Nanobody variants against the ribonuclease VapC

Target, VapC from Pseudomonadota: MRFMLDTNICIHLIQRQPPDLLACFDSLKVGEAVMSVVTLAELRHGVERDTAVRDRADMALVRLLEYLPALPFGEAQAHRYGVLAAAVKDRRRDALDRLIAAHALSLDLTLVTNNEADFAGYPGLRVENWLTDHTRRTGPG

Starting nanobody: QLQLVESGGGLVQAGGSMRLSCAASRNINFYRMGWHRQAPGKQRELVAKIEPTGPDYADSVKGRFTISRDNTKNTVYLQMNSLKVEDTAVYYCAAERVFGEDTYWGQGTQVTVSS

Predicted starting complex, target first:
Amino acid sequence: MRFMLDTNICIHLIQRQPPDLLACFDSLKVGEAVMSVVTLAELRHGVERDTAVRDRADMALVRLLEYLPALPFGEAQAHRYGVLAAAVKDRRRDALDRLIAAHALSLDLTLVTNNEADFAGYPGLRVENWLTDHTRRTGPG
Amino acid sequence: QLQLVESGGGLVQAGGSMRLSCAASRNINFYRMGWHRQAPGKQRELVAKIEPTGPDYADSVKGRFTISRDNTKNTVYLQMNSLKVEDTAVYYCAAERVFGEDTYWGQGTQVTVSS
Repeated sequence: MRFMLDTNICIHLIQRQPPDLLACFDSLKVGEAVMSVVTLAELRHGVERDTAVRDRADMALVRLLEYLPALPFGEAQAHRYGVLAAAVKDRRRDALDRLIAAHALSLDLTLVTNNEADFAGYPGLRVENWLTDHTRRTGPG
Repeated sequence: QLQLVESGGGLVQAGGSMRLSCAASRNINFYRMGWHRQAPGKQRELVAKIEPTGPDYADSVKGRFTISRDNTKNTVYLQMNSLKVEDTAVYYCAAERVFGEDTYWGQGTQVTVSS
């Protein structure tokens, strides 16, 4: 396991776009990219929210889970959540994002997101944005 | 971008066996790999596909053909047993991107089953 994908990245994979994100998987093995069960909960909410397309949305989620395991959230993750919440006191931060960040950090995984600012300042958290390749274009960093 | 090269085709007697190989130019872990065939004057049809959840076969080949993959070699195989004259076709390797709509095809390999 190397990468934990946030909910927005998983939605992009379900929508099969953009090409730059999809190409990142050309260098991965199955099991190297995972999601938190917190992300799965958000995706399940999305499936149940719109009954007109529920069956199609459920099938898309089943297919996603065949390639991206959803990992359980336990006491080790809960401990890391408390550390992150204490370290960054911005009350505008989303609690679900912080749960996902704590999950990635507890397993020493790099968090993949399209919204790096949502995760800024969490101590020890590695963050990558696979929808932009600014690190390859701007040199070291 | 992804290049696929089939090999192992040729002439075989009915009742015989043959193994096809498909070499990919890169990592195939996030591709749904499959074999299709096209007999003269017919449309291309799915023969077998393999996903992380297991292989799936067309009814006409079930029990006779086995698809497998070796991700360390970026290669997909089709073991064909109990071959019939109606199995005569050009066999194509196909790769469908799991998180996308791209499909890549090999150039095909001829399989001819003689009676």

The site is mostly helical. Target residues L13, L22, F25, L64 and Y67 form a hydrophobic surface, bordered by the charged R16, D26, R63 and E66 and by a loop carrying L28, K29 and V30. Both chains are numbered sequentially, without an antibody numbering scheme. All structures and effects described here are predictions, and none rests on a measurement. Each variant is built on and compared with the parent sequence, the best design up to that point.

Variant 1. F99T replaces a CDR3 phenylalanine that lies against target L13, F25, L64, Y67 and L68. Predicted binding is reduced. The variant has no reliable modelled pose, but a small, polar threonine probably cannot cover the hydrophobic surface as the ring does.

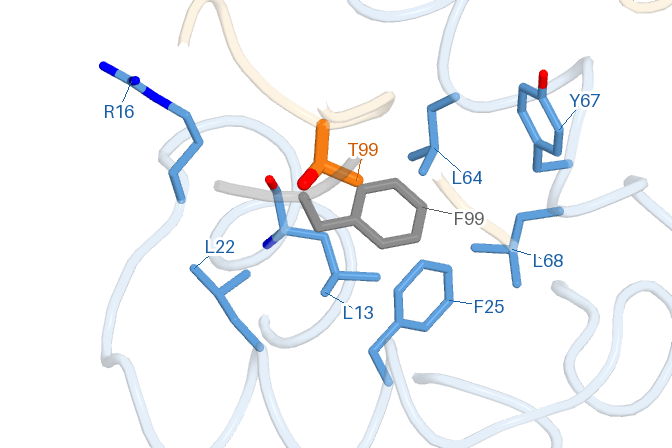
F99T, with the old side chain in gray, the new one in orange and target residues including L13, F25, L64 and Y67 in blue. Dashes in these pictures mark polar contacts in a single prediction; some don't hold up in repeat predictions, and the text doesn't count them.

Variant 2. F99L puts leucine in place of the same ring, amid the same hydrophobic target residues. This variant is predicted to bind worse, and its placement is uncertain. Hydrophobicity alone seems insufficient, so the size or flatness of phenylalanine may matter.

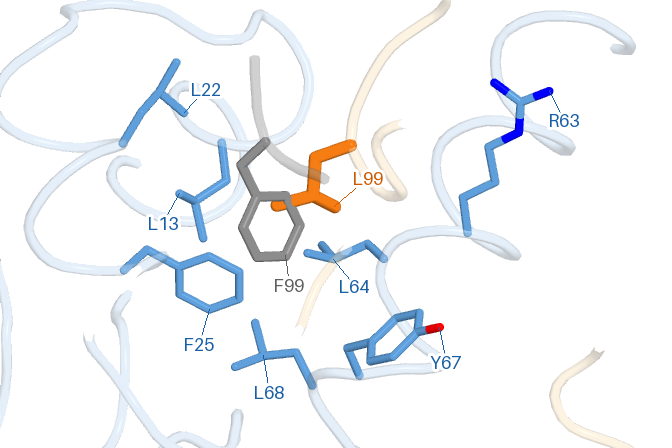
F99L among target L13, F25, L64, Y67 and L68.

Variant 3. R32V removes a CDR1 arginine close to target R63, while G54R replaces a CDR2 glycine that has no consistent target contact. Predicted binding is greatly improved, and this becomes the parent sequence. Binder V32 only grazes target R63 and Y67, and binder R54 forms a salt bridge with target E66. Elsewhere, binder N29 gains a hydrogen bond to the target V30 backbone, binder E51 gains one to target Y67, and binder F99 loses contact with target L68. Relief of charge repulsion and the new salt bridge are both plausible causes, but neither mutation is tested alone.

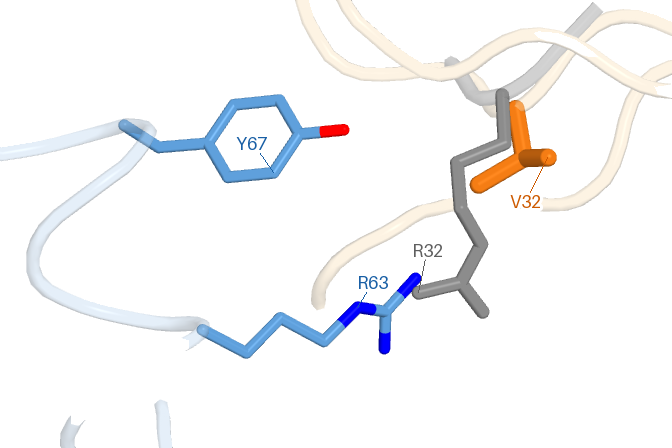
R32V beside target R63 and Y67.

Variant 4. F99V shortens the CDR3 side chain that now rests on target L13, F25, L64 and Y67. The mutation is computed to be strongly unfavorable. No dependable pose emerges, although valine, like threonine and leucine, presumably fills too little of the space the ring occupies.

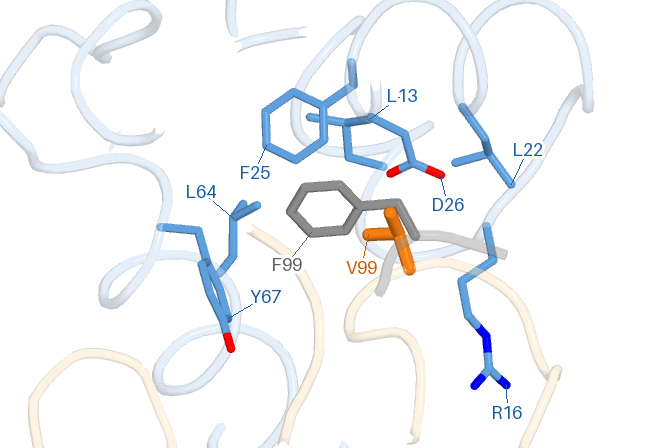
F99V with target L13, F25, L64 and Y67.

Variant 5. V98I adds a carbon to a CDR3 residue in contact with target Y67. It is predicted to weaken binding. The isoleucine reaches target R63 as well as Y67, but in CDR1, binder N27 loses its packing on target D26, and binder N27 and N29 lose their hydrogen bonds to the target L28 and V30 backbone. The extra bulk may shift the nanobody enough to loosen CDR1.

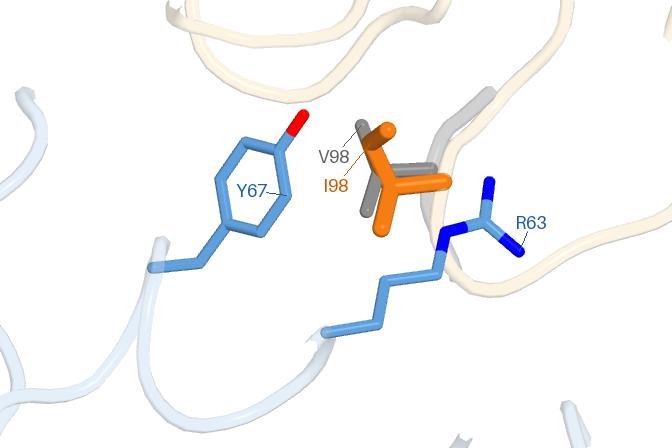
V98I next to target R63 and Y67.

Variant 6. N27D places a charge on a CDR1 residue that sits against target D26 and hydrogen-bonds to the backbone of target D26 and L28. Predicted binding is sharply reduced. The aspartate merely brushes target K29, and binder N29 loses its bond to the target V30 backbone. A likely reason is that aspartate, unlike asparagine, cannot donate side-chain hydrogen bonds to backbone carbonyls. Target D26 may also repel it.

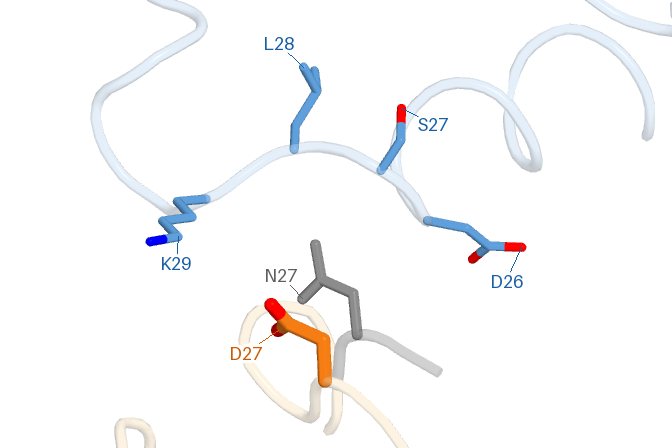
N27D alongside target D26, S27, L28 and K29.

Variant 7. N29Y enlarges a CDR1 residue that touches target K29 and hydrogen-bonds to the target V30 backbone. The change is predicted to be deleterious. The tyrosine lies on target V30 and Y67 and bonds to the latter's backbone, while binder N71 gains contact with target V30 and the binder V98 backbone bonds to target R16. However, binder F30 loses its packing on target K29 and V30, as does binder N27 on target D26. The new ring appears to make its contacts at its neighbors' expense.

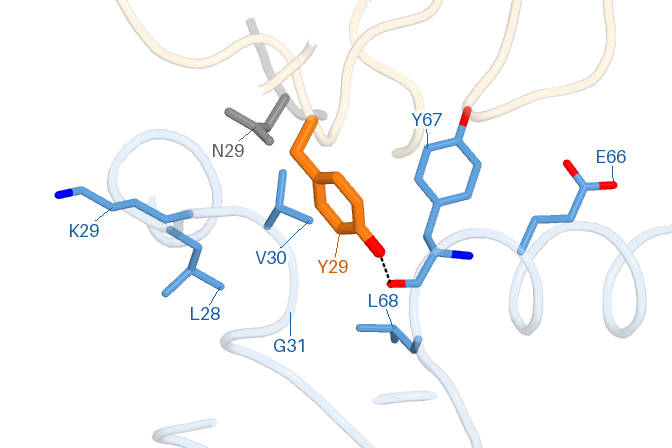
N29Y with target K29, V30 and Y67.

Variant 8. F30Y adds a hydroxyl to the CDR1 ring nestled among target F25, L28, K29, V30 and Y67, and V32E replaces the valine at the edge of target R63 and Y67. Together they are computed to be unfavorable. Binder Y30 keeps the ring's contacts and bonds to the target K29 backbone, and binder E32 forms a salt bridge with target R63. Meanwhile, binder N27 loses its packing on target D26 and its bond to target L28, and the bond from binder N29 moves from the target V30 backbone to that of L28. This rearrangement may outweigh the gains, though it cannot be assigned to either mutation.

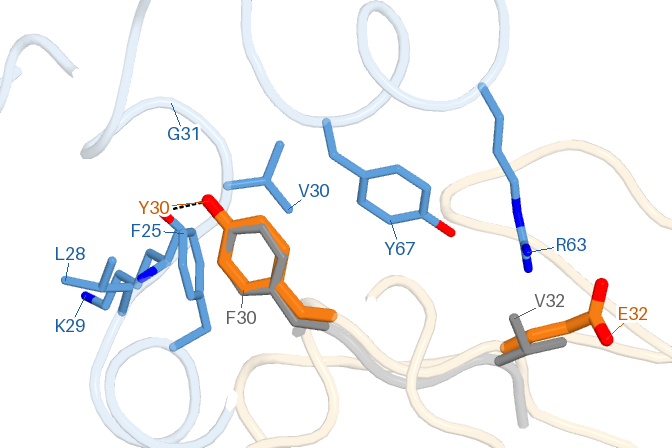
F30Y and V32E with target F25, K29, V30, R63 and Y67.

Variant 9. G100E adds an acidic side chain to a CDR3 glycine whose backbone hydrogen-bonds to target R16. The variant is predicted to bind much worse and cannot be placed with confidence. Despite the nearby positive charge, the loop may need the small size or backbone freedom of glycine.

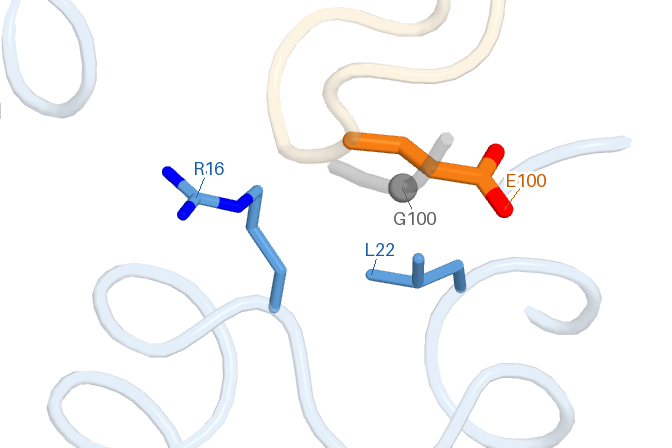
G100E near target R16 and L22.

Variant 10. N27D and Y31Q alter the CDR1 asparagine bonded to the backbone of target D26 and L28 and the CDR1 tyrosine bonded to target D26. The pair is predicted to weaken binding greatly, leaving no trustworthy pose. N27D is strongly unfavorable by itself in variant 6, so the effect of Y31Q remains unknown.

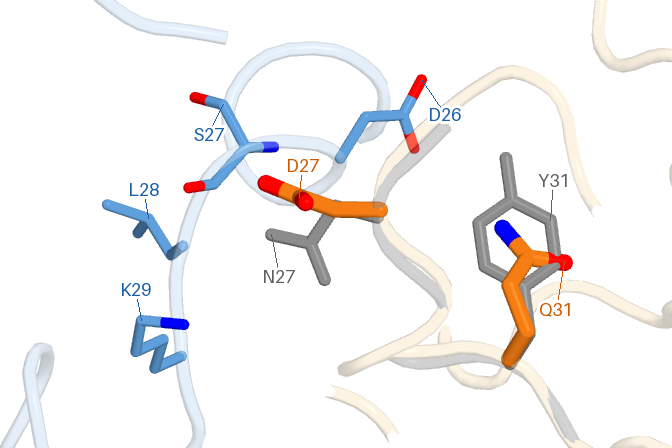
N27D and Y31Q beside target D26, S27, L28 and K29.

Variant 11. R26K exchanges one basic residue for another in CDR1, where the arginine leans on target D26. Predicted binding is essentially unchanged, and the parent sequence is kept. The lysine makes no lasting target contact, which suggests that the arginine's contact contributes little in this parent.

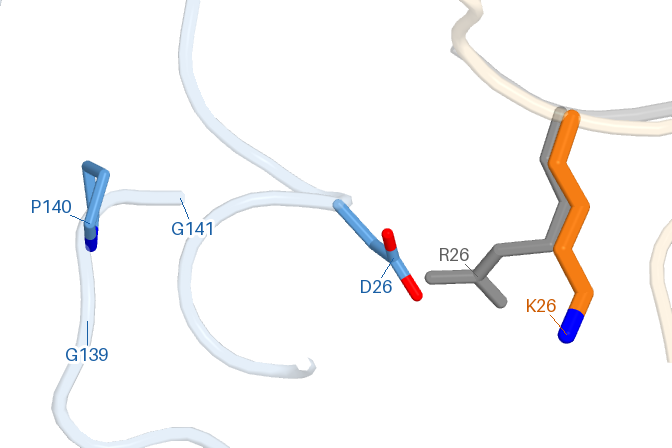
R26K with target D26, G139, P140 and G141.

Variant 12. F30L and Y31R replace adjacent CDR1 aromatics, the first touching target F25, L28, K29, V30 and Y67, the second hydrogen-bonded to target D26. The combination is predicted to be highly deleterious. Its binding geometry is unresolved. Lost aromatic packing is a reasonable explanation, but either mutation or both could be responsible.

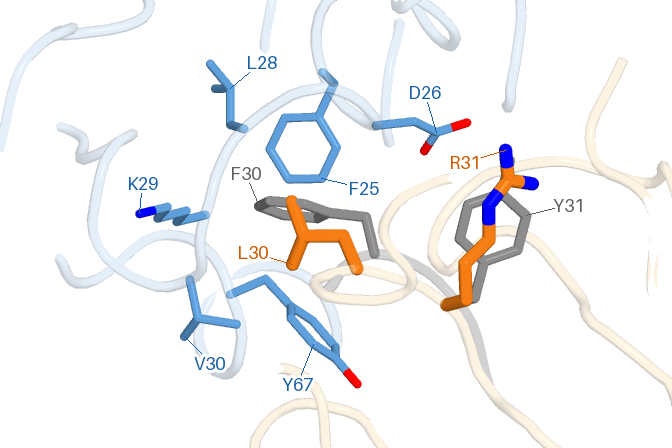
F30L and Y31R among target F25, D26, L28, V30 and Y67.

Variant 13. N29D converts the CDR1 amide that contacts target K29 and the target V30 backbone into a carboxylate. Predicted binding is improved, and the mutation joins the parent sequence. Binder D29 keeps those contacts, adds packing on target V30 and forms a salt bridge with target K29. Binder N27 trades its contacts with target D26 for packing and a hydrogen bond on target K29, which also bonds to the backbone of binder framework residue N71. Aspartate probably suits this position because it complements the lysine without the bulk of tyrosine.

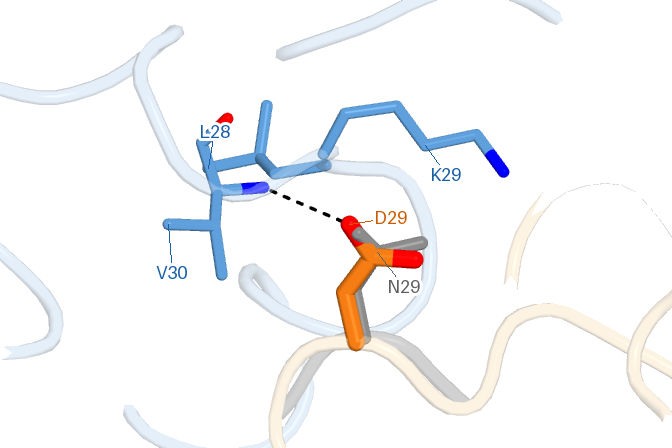
N29D against target L28, K29 and V30.

Variant 14. F99L and G100D change the CDR3 ring on target L13, F25, L64 and Y67 and the glycine whose backbone bonds to target R16. Predicted binding is greatly reduced, with no reliable pose to inspect. The result agrees with F99L in variant 2 and the similar G100E in variant 9, so both mutations may contribute.

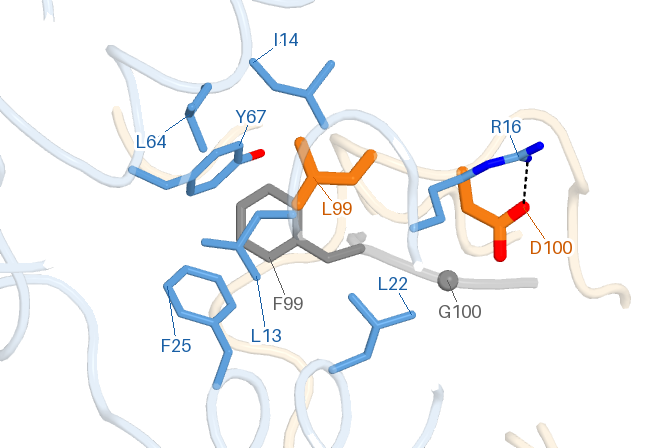
F99L and G100D with target L13, R16, F25, L64 and Y67.

Variant 15. P52L replaces a CDR2 proline resting on target Y67. It is predicted to strengthen binding greatly and is carried into the parent sequence. The leucine covers target E66 as well as Y67. Binder N27 gains a bond to the target S27 backbone and contact with target L28, and binder Y31 settles against target D26, although binder F99 leaves target F25. Leucine's longer reach likely improves packing on the helix, and removing proline may let the loop adjust.

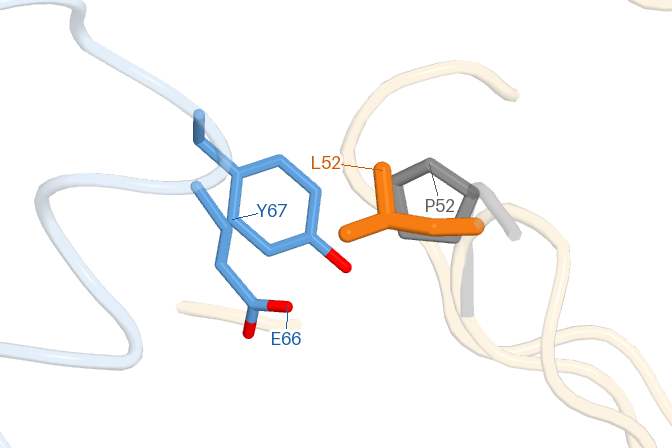
P52L beside target E66 and Y67.

Variant 16. G100I puts a branched hydrophobic residue in place of the CDR3 glycine, now only in faint contact with target R16 and L22. This is computed to be very unfavorable. Binder I100 and F99 both meet target L22, but binder R97 loses its packing there, as do binder N27 on target L28 and binder Y31 on target D26. Since glutamate also fares badly, the position seems to resist added bulk regardless of charge.

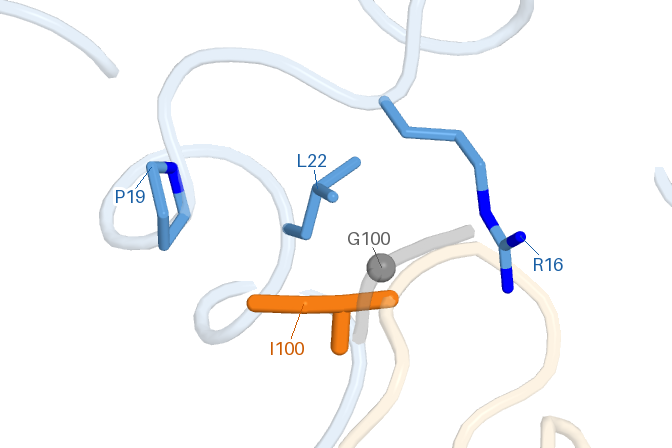
G100I near target R16, P19 and L22.

Variant 17. L52N makes the CDR2 contact with target E66 and Y67 polar, and F99R introduces a charge where CDR3 meets target L13, L64 and Y67. The variant is predicted to bind far worse, and its pose is uncertain. Burying arginine among hydrophobic residues is probably costly, and asparagine may forfeit leucine's packing, but the effects cannot be separated.

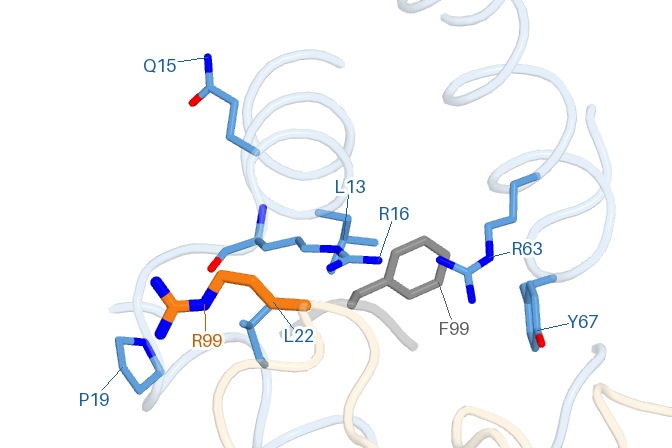
F99R, with the variant laid onto the parent's pose, near target L13, R16, L22 and Y67.

The best design is variant 15, which carries N29D, R32V, P52L and G54R. It has a confidently modelled interface and is predicted to bind far better than the starting nanobody.

Its sequence: QLQLVESGGGLVQAGGSMRLSCAASRNIDFYVMGWHRQAPGKQRELVAKIELTRPDYADSVKGRFTISRDNTKNTVYLQMNSLKVEDTAVYYCAAERVFGEDTYWGQGTQVTVSS

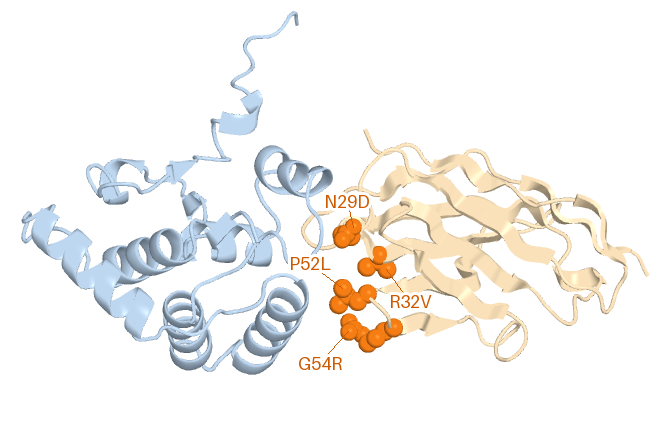
The final complex, with the target in pale blue, the binder in pale orange and the side chains changed by N29D, R32V, P52L and G54R as orange spheres.

The predictions favor a hydrophobic center around target Y67, built from binder F30, L52, V98 and F99. Phenylalanine is preferred at binder position 99 over every replacement tried, leucine over proline at 52, and valine over isoleucine at 98. Position 100 is best left as glycine. The case for binder F30 and Y31 is less direct, because they change only alongside other mutations.

Around that center, the predictions favor polar groups matched to their partners: asparagine at binder position 27 for the target loop backbone, and aspartate at 29 for target K29. Valine at 32, near target R63, and arginine at 54, facing target E66, are supported as a pair. Binder position 26 accepts arginine or lysine, while binder E51 and R97 form modelled salt bridges with target R63 and D26 but remain untested. The changes to avoid are smaller or polar residues at 99, a side chain at 100, an acid at 27 and a bulky ring at 29. More generally, added contacts tend not to improve predicted binding when they loosen the hold of CDR1 on target residues D26 to V30.